# Fitting a nanobody to a charged helix and its neighboring loops on a RidA family protein

This site on a bacterial RidA family protein poses a problem of mixed chemistry. One helix presents acidic, basic and nonpolar side chains close together, while the loops beside it offer prolines, aspartates and exposed backbone. A binder has to cover the nonpolar surface without leaving charged groups buried and unpaired. All structures and binding effects described here are inferred by computation, not observed in experiments.

Target sequence: MSHHLEYVHGAGDDPRYNMPYTPAIKVHSGKLVYLAGVTAAPIYHSHPHVPAEFDGIPTDPGAQAELTMRNLRNVLRAAGGDLDDVVELTRFIVDLDKNQDAINAVMARHLGTHRPASTSVEVVRLATDPRLVLELAAVAAVPA

Starting nanobody sequence: EVQLVESGGGLVQAGGSLRLSCVASGITIEDDALAWYRQPPGNERDWVATIYLDATHYADSVKGRFTVSRDNAKNTLYLQMNSLEPEDTATYYCWDHDSVIWGQGTLVTVSS

Backbone model:
Amino acid sequence: MSHHLEYVHGAGDDPRYNMPYTPAIKVHSGKLVYLAGVTAAPIYHSHPHVPAEFDGIPTDPGAQAELTMRNLRNVLRAAGGDLDDVVELTRFIVDLDKNQDAINAVMARHLGTHRPASTSVEVVRLATDPRLVLELAAVAAVPA
Amino acid sequence: EVQLVESGGGLVQAGGSLRLSCVASGITIEDDALAWYRQPPGNERDWVATIYLDATHYADSVKGRFTVSRDNAKNTLYLQMNSLEPEDTATYYCWDHDSVIWGQGTLVTVSS
């Protein structure tokens, strides 16, 4: 956990439960960074879309999560931060029951002990390319 | 000039092994997400394996037979292919996620 962030736990916090997120994070200082949605697709690509540019999207949900977390880290580093600076994540997952365990394992490895506030929902498809199974919306607070 | 150059393809009998190499120039691959893809004759390009840091992921069709690795000192990505089957016949491409660059490909033919 970065020093400018404080985990806020509600009533009923109980170490018997595995909690992969924190109910709230209080930001004491730093600059807010709002990230555009991040997927396994290249961050920069043609508009209108050229389908061949998305041929590098792997079929495996774990591989997609790996690339998604790499892209997330790269944008955060460009903003002067890293994954420990993420305060809120929203996860959009295609076919949640099938894909979430592989996605969860990869994300946990990248986040280590950090527990952003998090929401997860199932979606029918993701906009950039129909092969995608994960998109992350993130807010970070980056130290000055 | 940024380039990825695959090598190590050839003709091999079923059950055999090959090691493919992908040498990068104009970039350093040390922290990049790297992958192998293959394109069977007359078919679309299929994902084979991905490596990022210590994590590797494999398509179901190659798990247990193929191993992806890299040598950062040589700026090279590898694919060790064991227990090859005729269905593994394809042009193999390496790909660098960060540069968004494909190699030129190396042909692997597995005969029965």
């Amino acid at each position: 956990m970065s020093h400018h962030l404080e985990y806020v736990h509600g009533a009923g916090d109980d170490p018997r439960y595995n909690m992969p997120y924190t109910p709230a994070i209080k930001v004491h200082s730093g600059k807010l960074v709002y990230l555009a949605g991040v997927t396994a697709a290249p961050i920069y690509h043609s508009h209108p879309h050229v389908p061949a540019e998305f041929d590098g999207i792997p079929t495996d949900p774990g591989a997609q999560a790996e690339l998604t977390m790499r892209n997330l880290r790269n944008v955060l580093r460009a903003a002067g931060g890293d994954l420990d600076d993420v305060v809120e994540l929203t996860r959009f997952i295609v076919d949640l029951d099938k894909n979430q365990d592989a996605i969860n394992a990869v994300m946990a490895r990248h986040l280590g002990t950090h527990r952003p506030a998090s929401t997860s929902v199932e979606v029918v498809r993701l906009a950039t390319d129909p092969r995608l199974v994960l998109e992350l919306a993130a807010v970070a607070a980056v130290p000055a | 000039e940024v380039q990825l150059v695959e090598s190590g393809g050839g003709l091999v009998q079923a059950g055999g092994s090959l090691r493919l190499s992908c040498v990068a120039s104009g970039i350093t691959i040390e922290d990049d997400a790297l992958a192998w893809y293959r394109q069977p004759p007359g078919n679309e390009r299929d994902w084979v394996a991905t490596i990022y840091l210590d994590a590797t992921h494999y398509a179901d069709s190659v798990k247990g037979r193929f191993t992806v690795s890299r040598d950062n000192a040589k700026n090279t990505l590898y694919l060790q292919m064991n227990s090859l089957e005729p269905e593994d016949t394809a042009t193999y491409y390496c790909w660098d996620h960060d540069s968004v660059i494909w190699g030129q490909g190396t042909l692997v033919t597995v005969s029965s």

Numbering runs sequentially along each chain and follows no antibody scheme. In the starting model, the binder's Asp31, Asp32 and Asp98 surround target Arg70. Its CDR2 residues Tyr52 and His57 meet the helix around target Glu66, and its framework residues Tyr37, Trp47 and Trp102 lie against the target loop from Asp55 to Asp60.

Each round makes replacements in the binder and compares the result with the reference, the best design up to that point.

## Round 1: D31P

Computationally, the binder carrying D31P binds comparably to the reference, which stays unchanged. Asp31 in CDR1 makes a backbone hydrogen bond to target Arg70, whereas proline only grazes that residue. New packing elsewhere, including binder Ala33 against Arg70, may offset the loss.

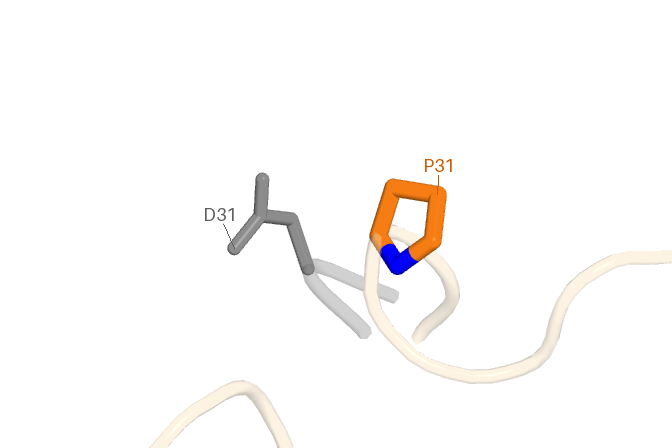
D31P, with no target residue near enough to draw; close-ups show old side chains in gray, new ones in orange and target residues in blue. In every panel, a dashed line is a polar contact in that particular model; the text follows the consensus of the predictions, so the two can differ.

## Round 2: H57Y

Carrying H57Y, the binder is predicted to bind better and becomes the reference. His57 in CDR2 rests on target Gly62 and Ala63 and hydrogen-bonds to Glu66. Tyrosine keeps these contacts and also packs against Glu66. The larger ring probably covers more of the flat patch left by the small glycine and alanine.

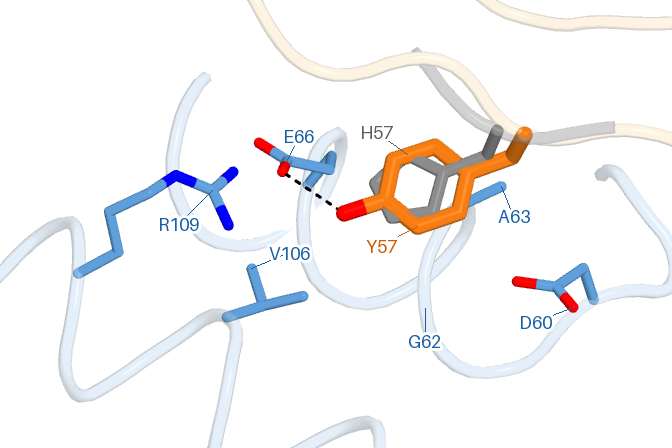
H57Y with target Gly62, Ala63, Glu66 and their neighbors.

## Round 3: A33T

The A33T variant is dropped, with far weaker predicted binding. Ala33 in CDR1 lies at the margin of target Leu67 and Arg70. Threonine packs on Leu67 and binder Tyr57 gains contacts, but the binder loses Asp32's salt bridge to Arg70 and some packing on the target loops. The branched side chain may nudge the binder out of position.

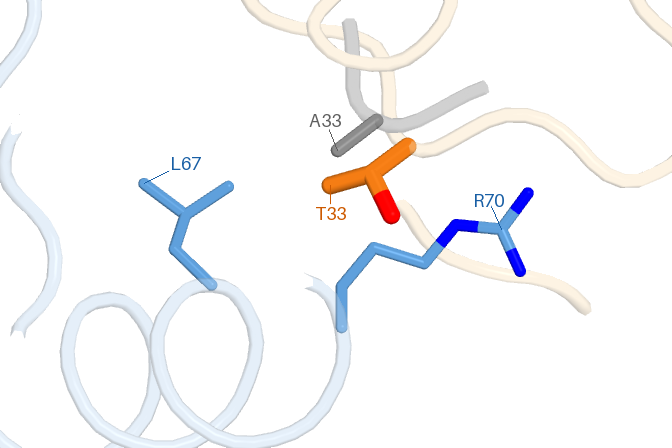
A33T with target Leu67 and Arg70.

## Round 4: D32R and Y52Q

Computationally, the binder carrying D32R and Y52Q compares favorably with the reference and takes its place. In CDR2, Tyr52 packs on target Glu66, Arg70 and His110. Glutamine gives up His110 but hydrogen-bonds to both charged residues, as its amide can donate and accept. In CDR1, Arg32 trades a salt bridge with target Arg70 for a nearby like charge, normally a cost, while binder Asp98 gains packing on Arg70. This round cannot divide the credit.

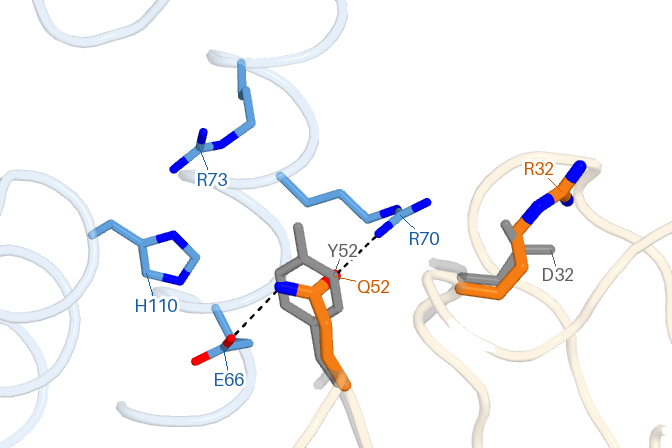
Y52Q and D32R with target Glu66, Arg70, Arg73 and His110.

## Round 5: A33V and H97Y

Carrying A33V and H97Y, the binder is expected to bind far worse than the reference. Val33 presses on target Leu67 and Arg70. In CDR3, Tyr97 still touches Leu67 but exchanges histidine's hydrogen bond to target Asn71 for one to the Gly56 backbone. Binder Gln52 loses its hydrogen bonds too, suggesting that added bulk disturbs the fit along the helix.

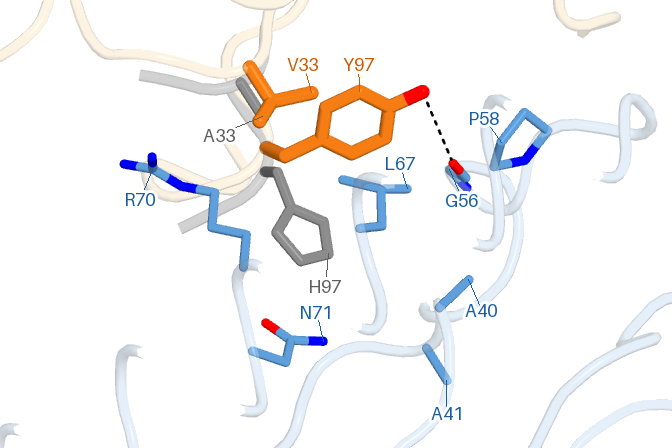
H97Y and A33V with target residues including Gly56, Leu67, Arg70 and Asn71.

## Round 6: Y57M and H97F

The Y57M and H97F variant is discarded, as its predicted binding is far poorer. In the reference, binder Tyr57 now also reaches target Val106 and hydrogen-bonds to both Glu66 and Arg109, while binder His97 bonds to Asn71. Neither replacement can reproduce those bonds, but the model finds no reliable pose in which to test that explanation.

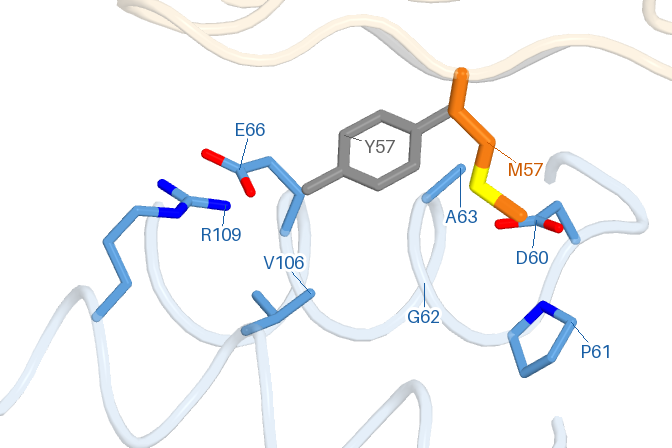
Y57M laid onto the earlier design's pose, with target Gly62, Ala63, Glu66 and their neighbors.

## Round 7: A55L and Y57L

Computationally, the binder carrying A55L and Y57L compares very unfavorably with the reference. Leucine adds bulk at CDR2 position 55, where alanine skims target Glu66 and Arg109, and removes the ring and hydroxyl at 57. Nonpolar groups may suit these charged neighbors poorly, though the binder's placement is too uncertain to tell.

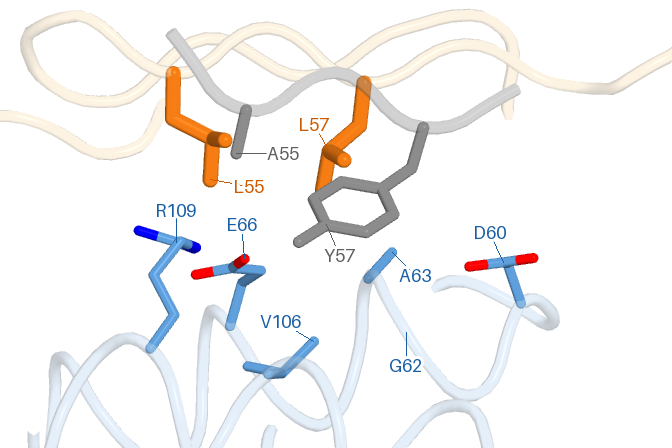
Y57L and A55L with target residues including Glu66, Val106 and Arg109.

## Round 8: T50R

Carrying T50R, the binder is predicted to bind far worse, and no dependable pose emerges. Thr50 in CDR2 makes only glancing contact with target Pro58 and Ala63. That space probably cannot hold a long, charged side chain.

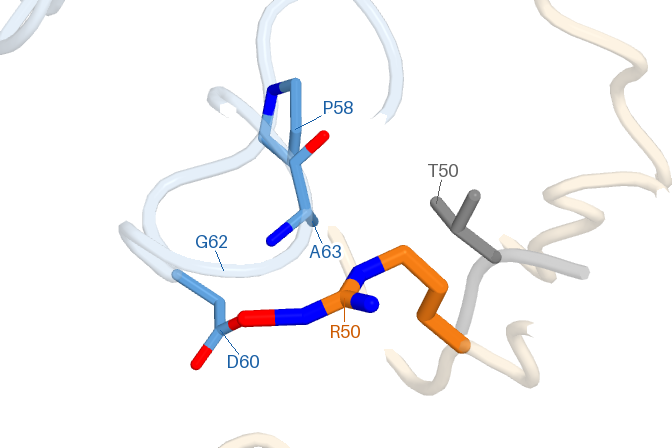
T50R with target Pro58, Asp60, Gly62 and Ala63.

## Round 9: A33Q and Y57Q

The A33Q and Y57Q variant is dropped, with much weaker modelled binding and no trustworthy pose. Gln33 enlarges the binder beside target Leu67, and Gln57 removes the ring covering target Gly62 and Ala63. Either could be responsible.

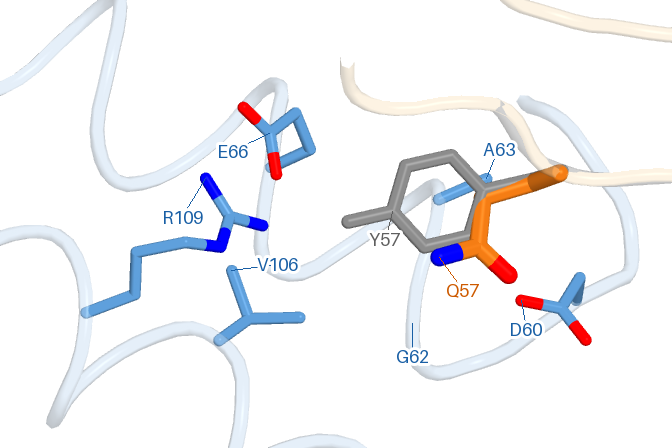
Y57Q laid onto the earlier design's pose, with target Gly62, Ala63, Glu66 and their neighbors.

## Round 10: R32L and Y57F

Computationally, the binder carrying R32L and Y57F binds comparably to the reference, which is retained. Phe57 preserves packing on target Gly62, Ala63, Glu66 and Val106 without tyrosine's hydrogen bonds. Leu32 removes the like charge near target Arg70 and has little contact with it. The ring may matter more than its hydroxyl, although the two replacements could offset each other.

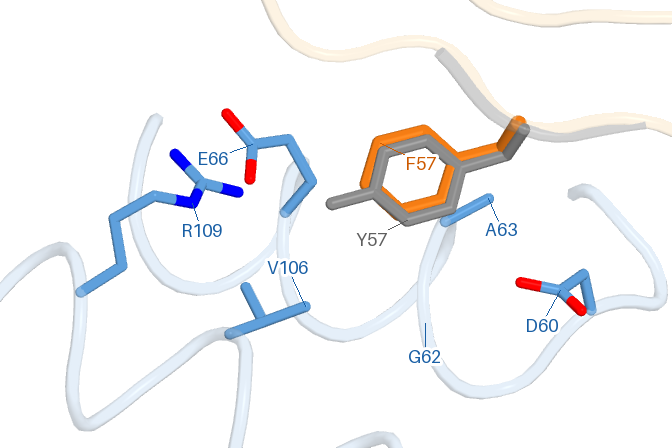
Y57F with target Gly62, Ala63, Glu66, Val106 and their neighbors.

## Round 11: R32D

Carrying R32D, the binder is expected to bind worse than the reference. Restoring aspartate does not restore the salt bridge: it scarcely reaches target Arg70, and binder Gln52 loses its hydrogen bond to that residue. Arginine is thus favored over aspartate here, for reasons its direct contacts do not explain.

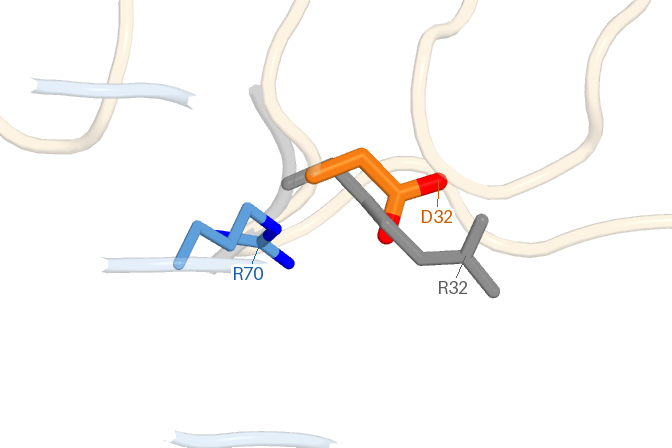
R32D with target Arg70.

## Round 12: Y57H and H97F

The Y57H and H97F variant is set aside, with far weaker predicted binding and no credible pose. His57 returns to the smaller ring beside target Glu66, and Phe97 cannot hydrogen-bond to target Asn71. Since earlier designs dock with His57, suspicion leans toward Phe97, though it is not tested alone.

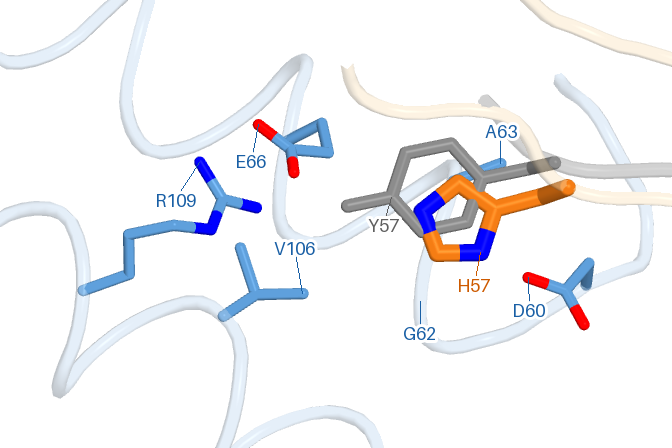
Y57H with target Gly62, Ala63, Glu66 and their neighbors.

## Round 13: Q52T and V100K

Computationally, the binder carrying Q52T and V100K compares favorably and becomes the reference. Thr52 keeps only packing on target Glu66, giving up glutamine's hydrogen bonds. Lys100 in CDR3 lies against target Pro42, as valine does. Binder Tyr37 gains packing on target Asp55, while Tyr57 loses its bond to Arg109. These contacts do not readily explain the gain, and neither replacement can be credited alone.

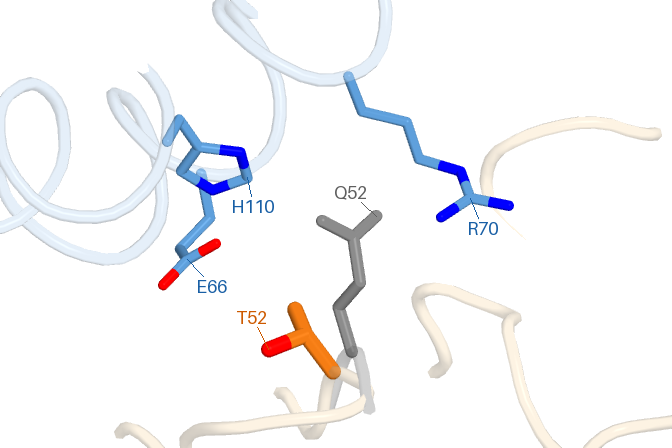
Q52T with target Glu66, Arg70 and His110.

## Round 14: T50D and A55G

Carrying T50D and A55G, the binder is predicted to bind far worse than the reference. Asp50 packs on target Ala63, Gly55 has no stable target contact, and binder His97 loses its bond to target Asn71. Burying a carboxylate against nonpolar surface is a plausible cost, and glycine may also loosen CDR2.

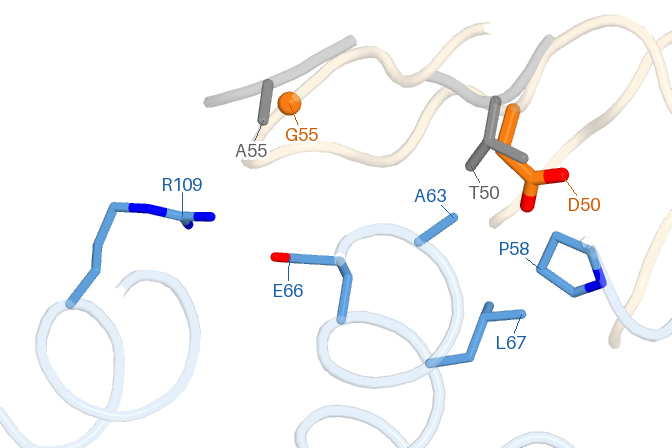
T50D and A55G with target Pro58, Ala63, Glu66, Leu67 and Arg109.

## Round 15: T50D and K100F

The T50D and K100F variant is dropped, its computed binding far weaker. Phe100 keeps the contact with target Pro42, while Asp50 presses on target Pro58 and Ala63. Binder Tyr37 and Trp47 lose packing on target Asp55 and Thr59, respectively. Asp50, shared with the previous round, is the likelier cause.

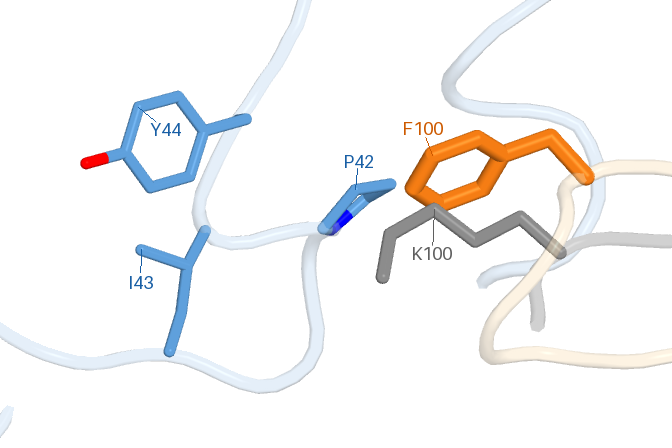
K100F with target Pro42, Ile43 and Tyr44.

## Round 16: Y57H and D98G

Computationally, the binder carrying Y57H and D98G compares very unfavorably with the reference and has no reliable pose. Besides shrinking the ring at 57, it removes CDR3 Asp98, the binder's remaining salt-bridge partner for target Arg70. That loss may be especially costly with binder Arg32 nearby.

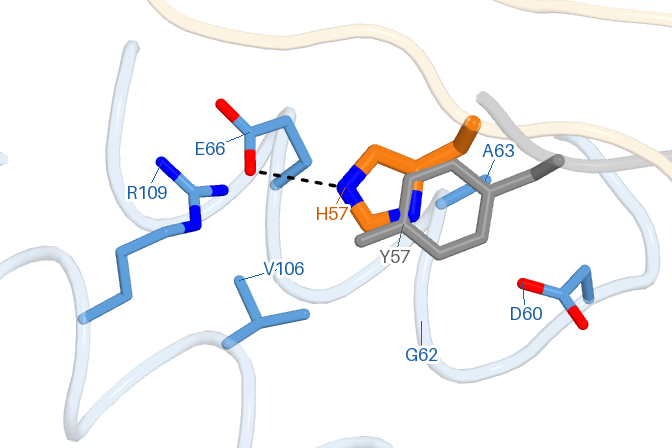
Y57H with target residues including Gly62, Ala63 and Glu66.

## Round 17: D54G and K100T

Carrying D54G and K100T, the binder is predicted to bind like the reference, so neither replacement is kept. CDR2 position 54 only brushes target Arg109 with either residue. Thr100 still packs on target Pro42, though binder Tyr37 loses contact with target Asp55. Lysine's charge appears dispensable, at least in this pairing.

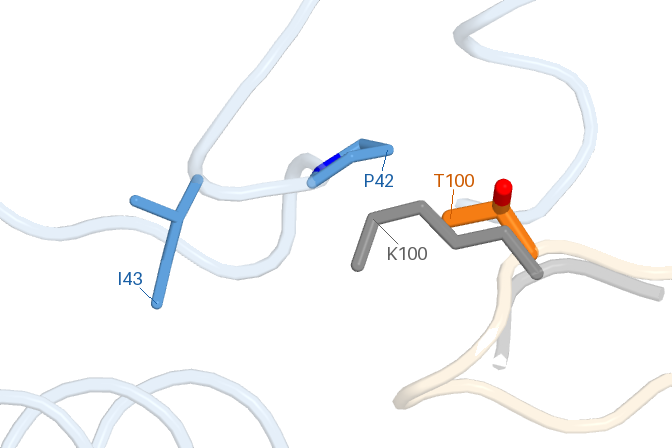
K100T with target Pro42 and Ile43.

## Round 18: T50R and T52A

The T50R and T52A variant is rejected, with far weaker predicted binding and an unresolved pose. Ala52 trims the side chain resting on target Glu66, and Arg50 again puts bulk and charge beside target Pro58 and Ala63. T50R has the same effect alone, so little can be concluded about alanine.

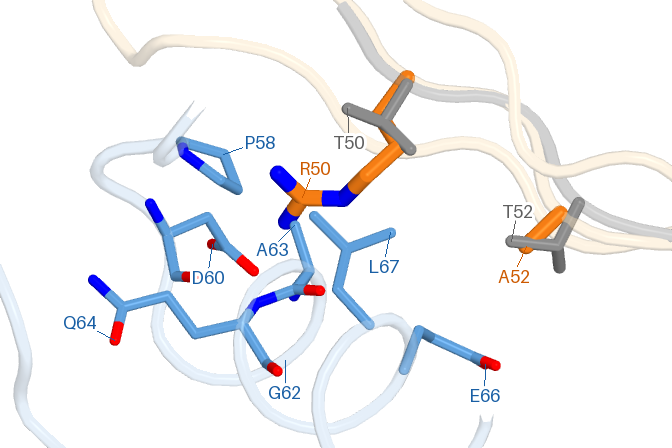
T50R and T52A laid onto the earlier design's pose, with target residues including Pro58, Ala63 and Glu66.

## The resulting design and what the site asks for

The best design comes from round 13 and differs from the start by D32R, Y52T, H57Y and V100K. It is predicted to bind far better than the starting nanobody, with a confidently modelled interface.

Final nanobody sequence: EVQLVESGGGLVQAGGSLRLSCVASGITIEDRALAWYRQPPGNERDWVATITLDATYYADSVKGRFTVSRDNAKNTLYLQMNSLEPEDTATYYCWDHDSKIWGQGTLVTVSS

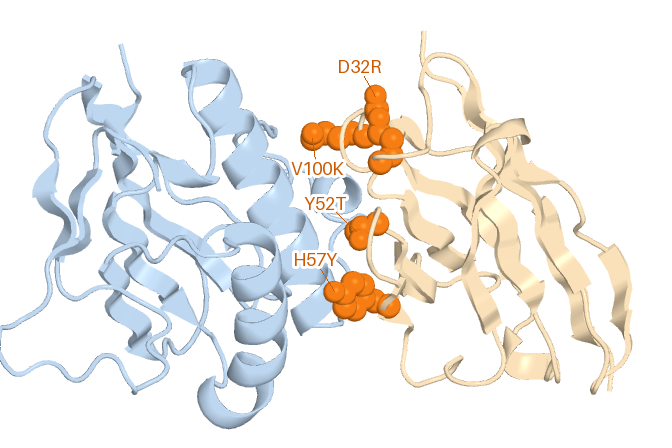
The final complex, with the target in pale blue, the binder in pale orange and side chains that differ from the start as orange spheres.

The predictions favor a large aromatic ring at binder position 57, covering target Gly62, Ala63 and Glu66. Tyrosine has the direct support, and phenylalanine appears tolerated. They also favor keeping binder Asp98 paired with target Arg70 and His97 hydrogen-bonded to target Asn71, although both are only tested alongside other replacements. Binder Tyr37, Trp47, Trp95 and Trp102, never varied, supply the aromatic surface against the target loop from Asp55 to Asp60.

There is more latitude at binder position 100, where valine, lysine and threonine all meet target Pro42, and at 52, where glutamine and threonine each feature in a predicted gain. At 32, arginine is preferred to aspartate in the one direct comparison, so charge pairing alone is a poor guide.

The predictions argue most consistently against enlarging binder Ala33 or putting a charged residue in place of Thr50. Both make little contact with the target, yet every variant that alters either is computed to bind far worse.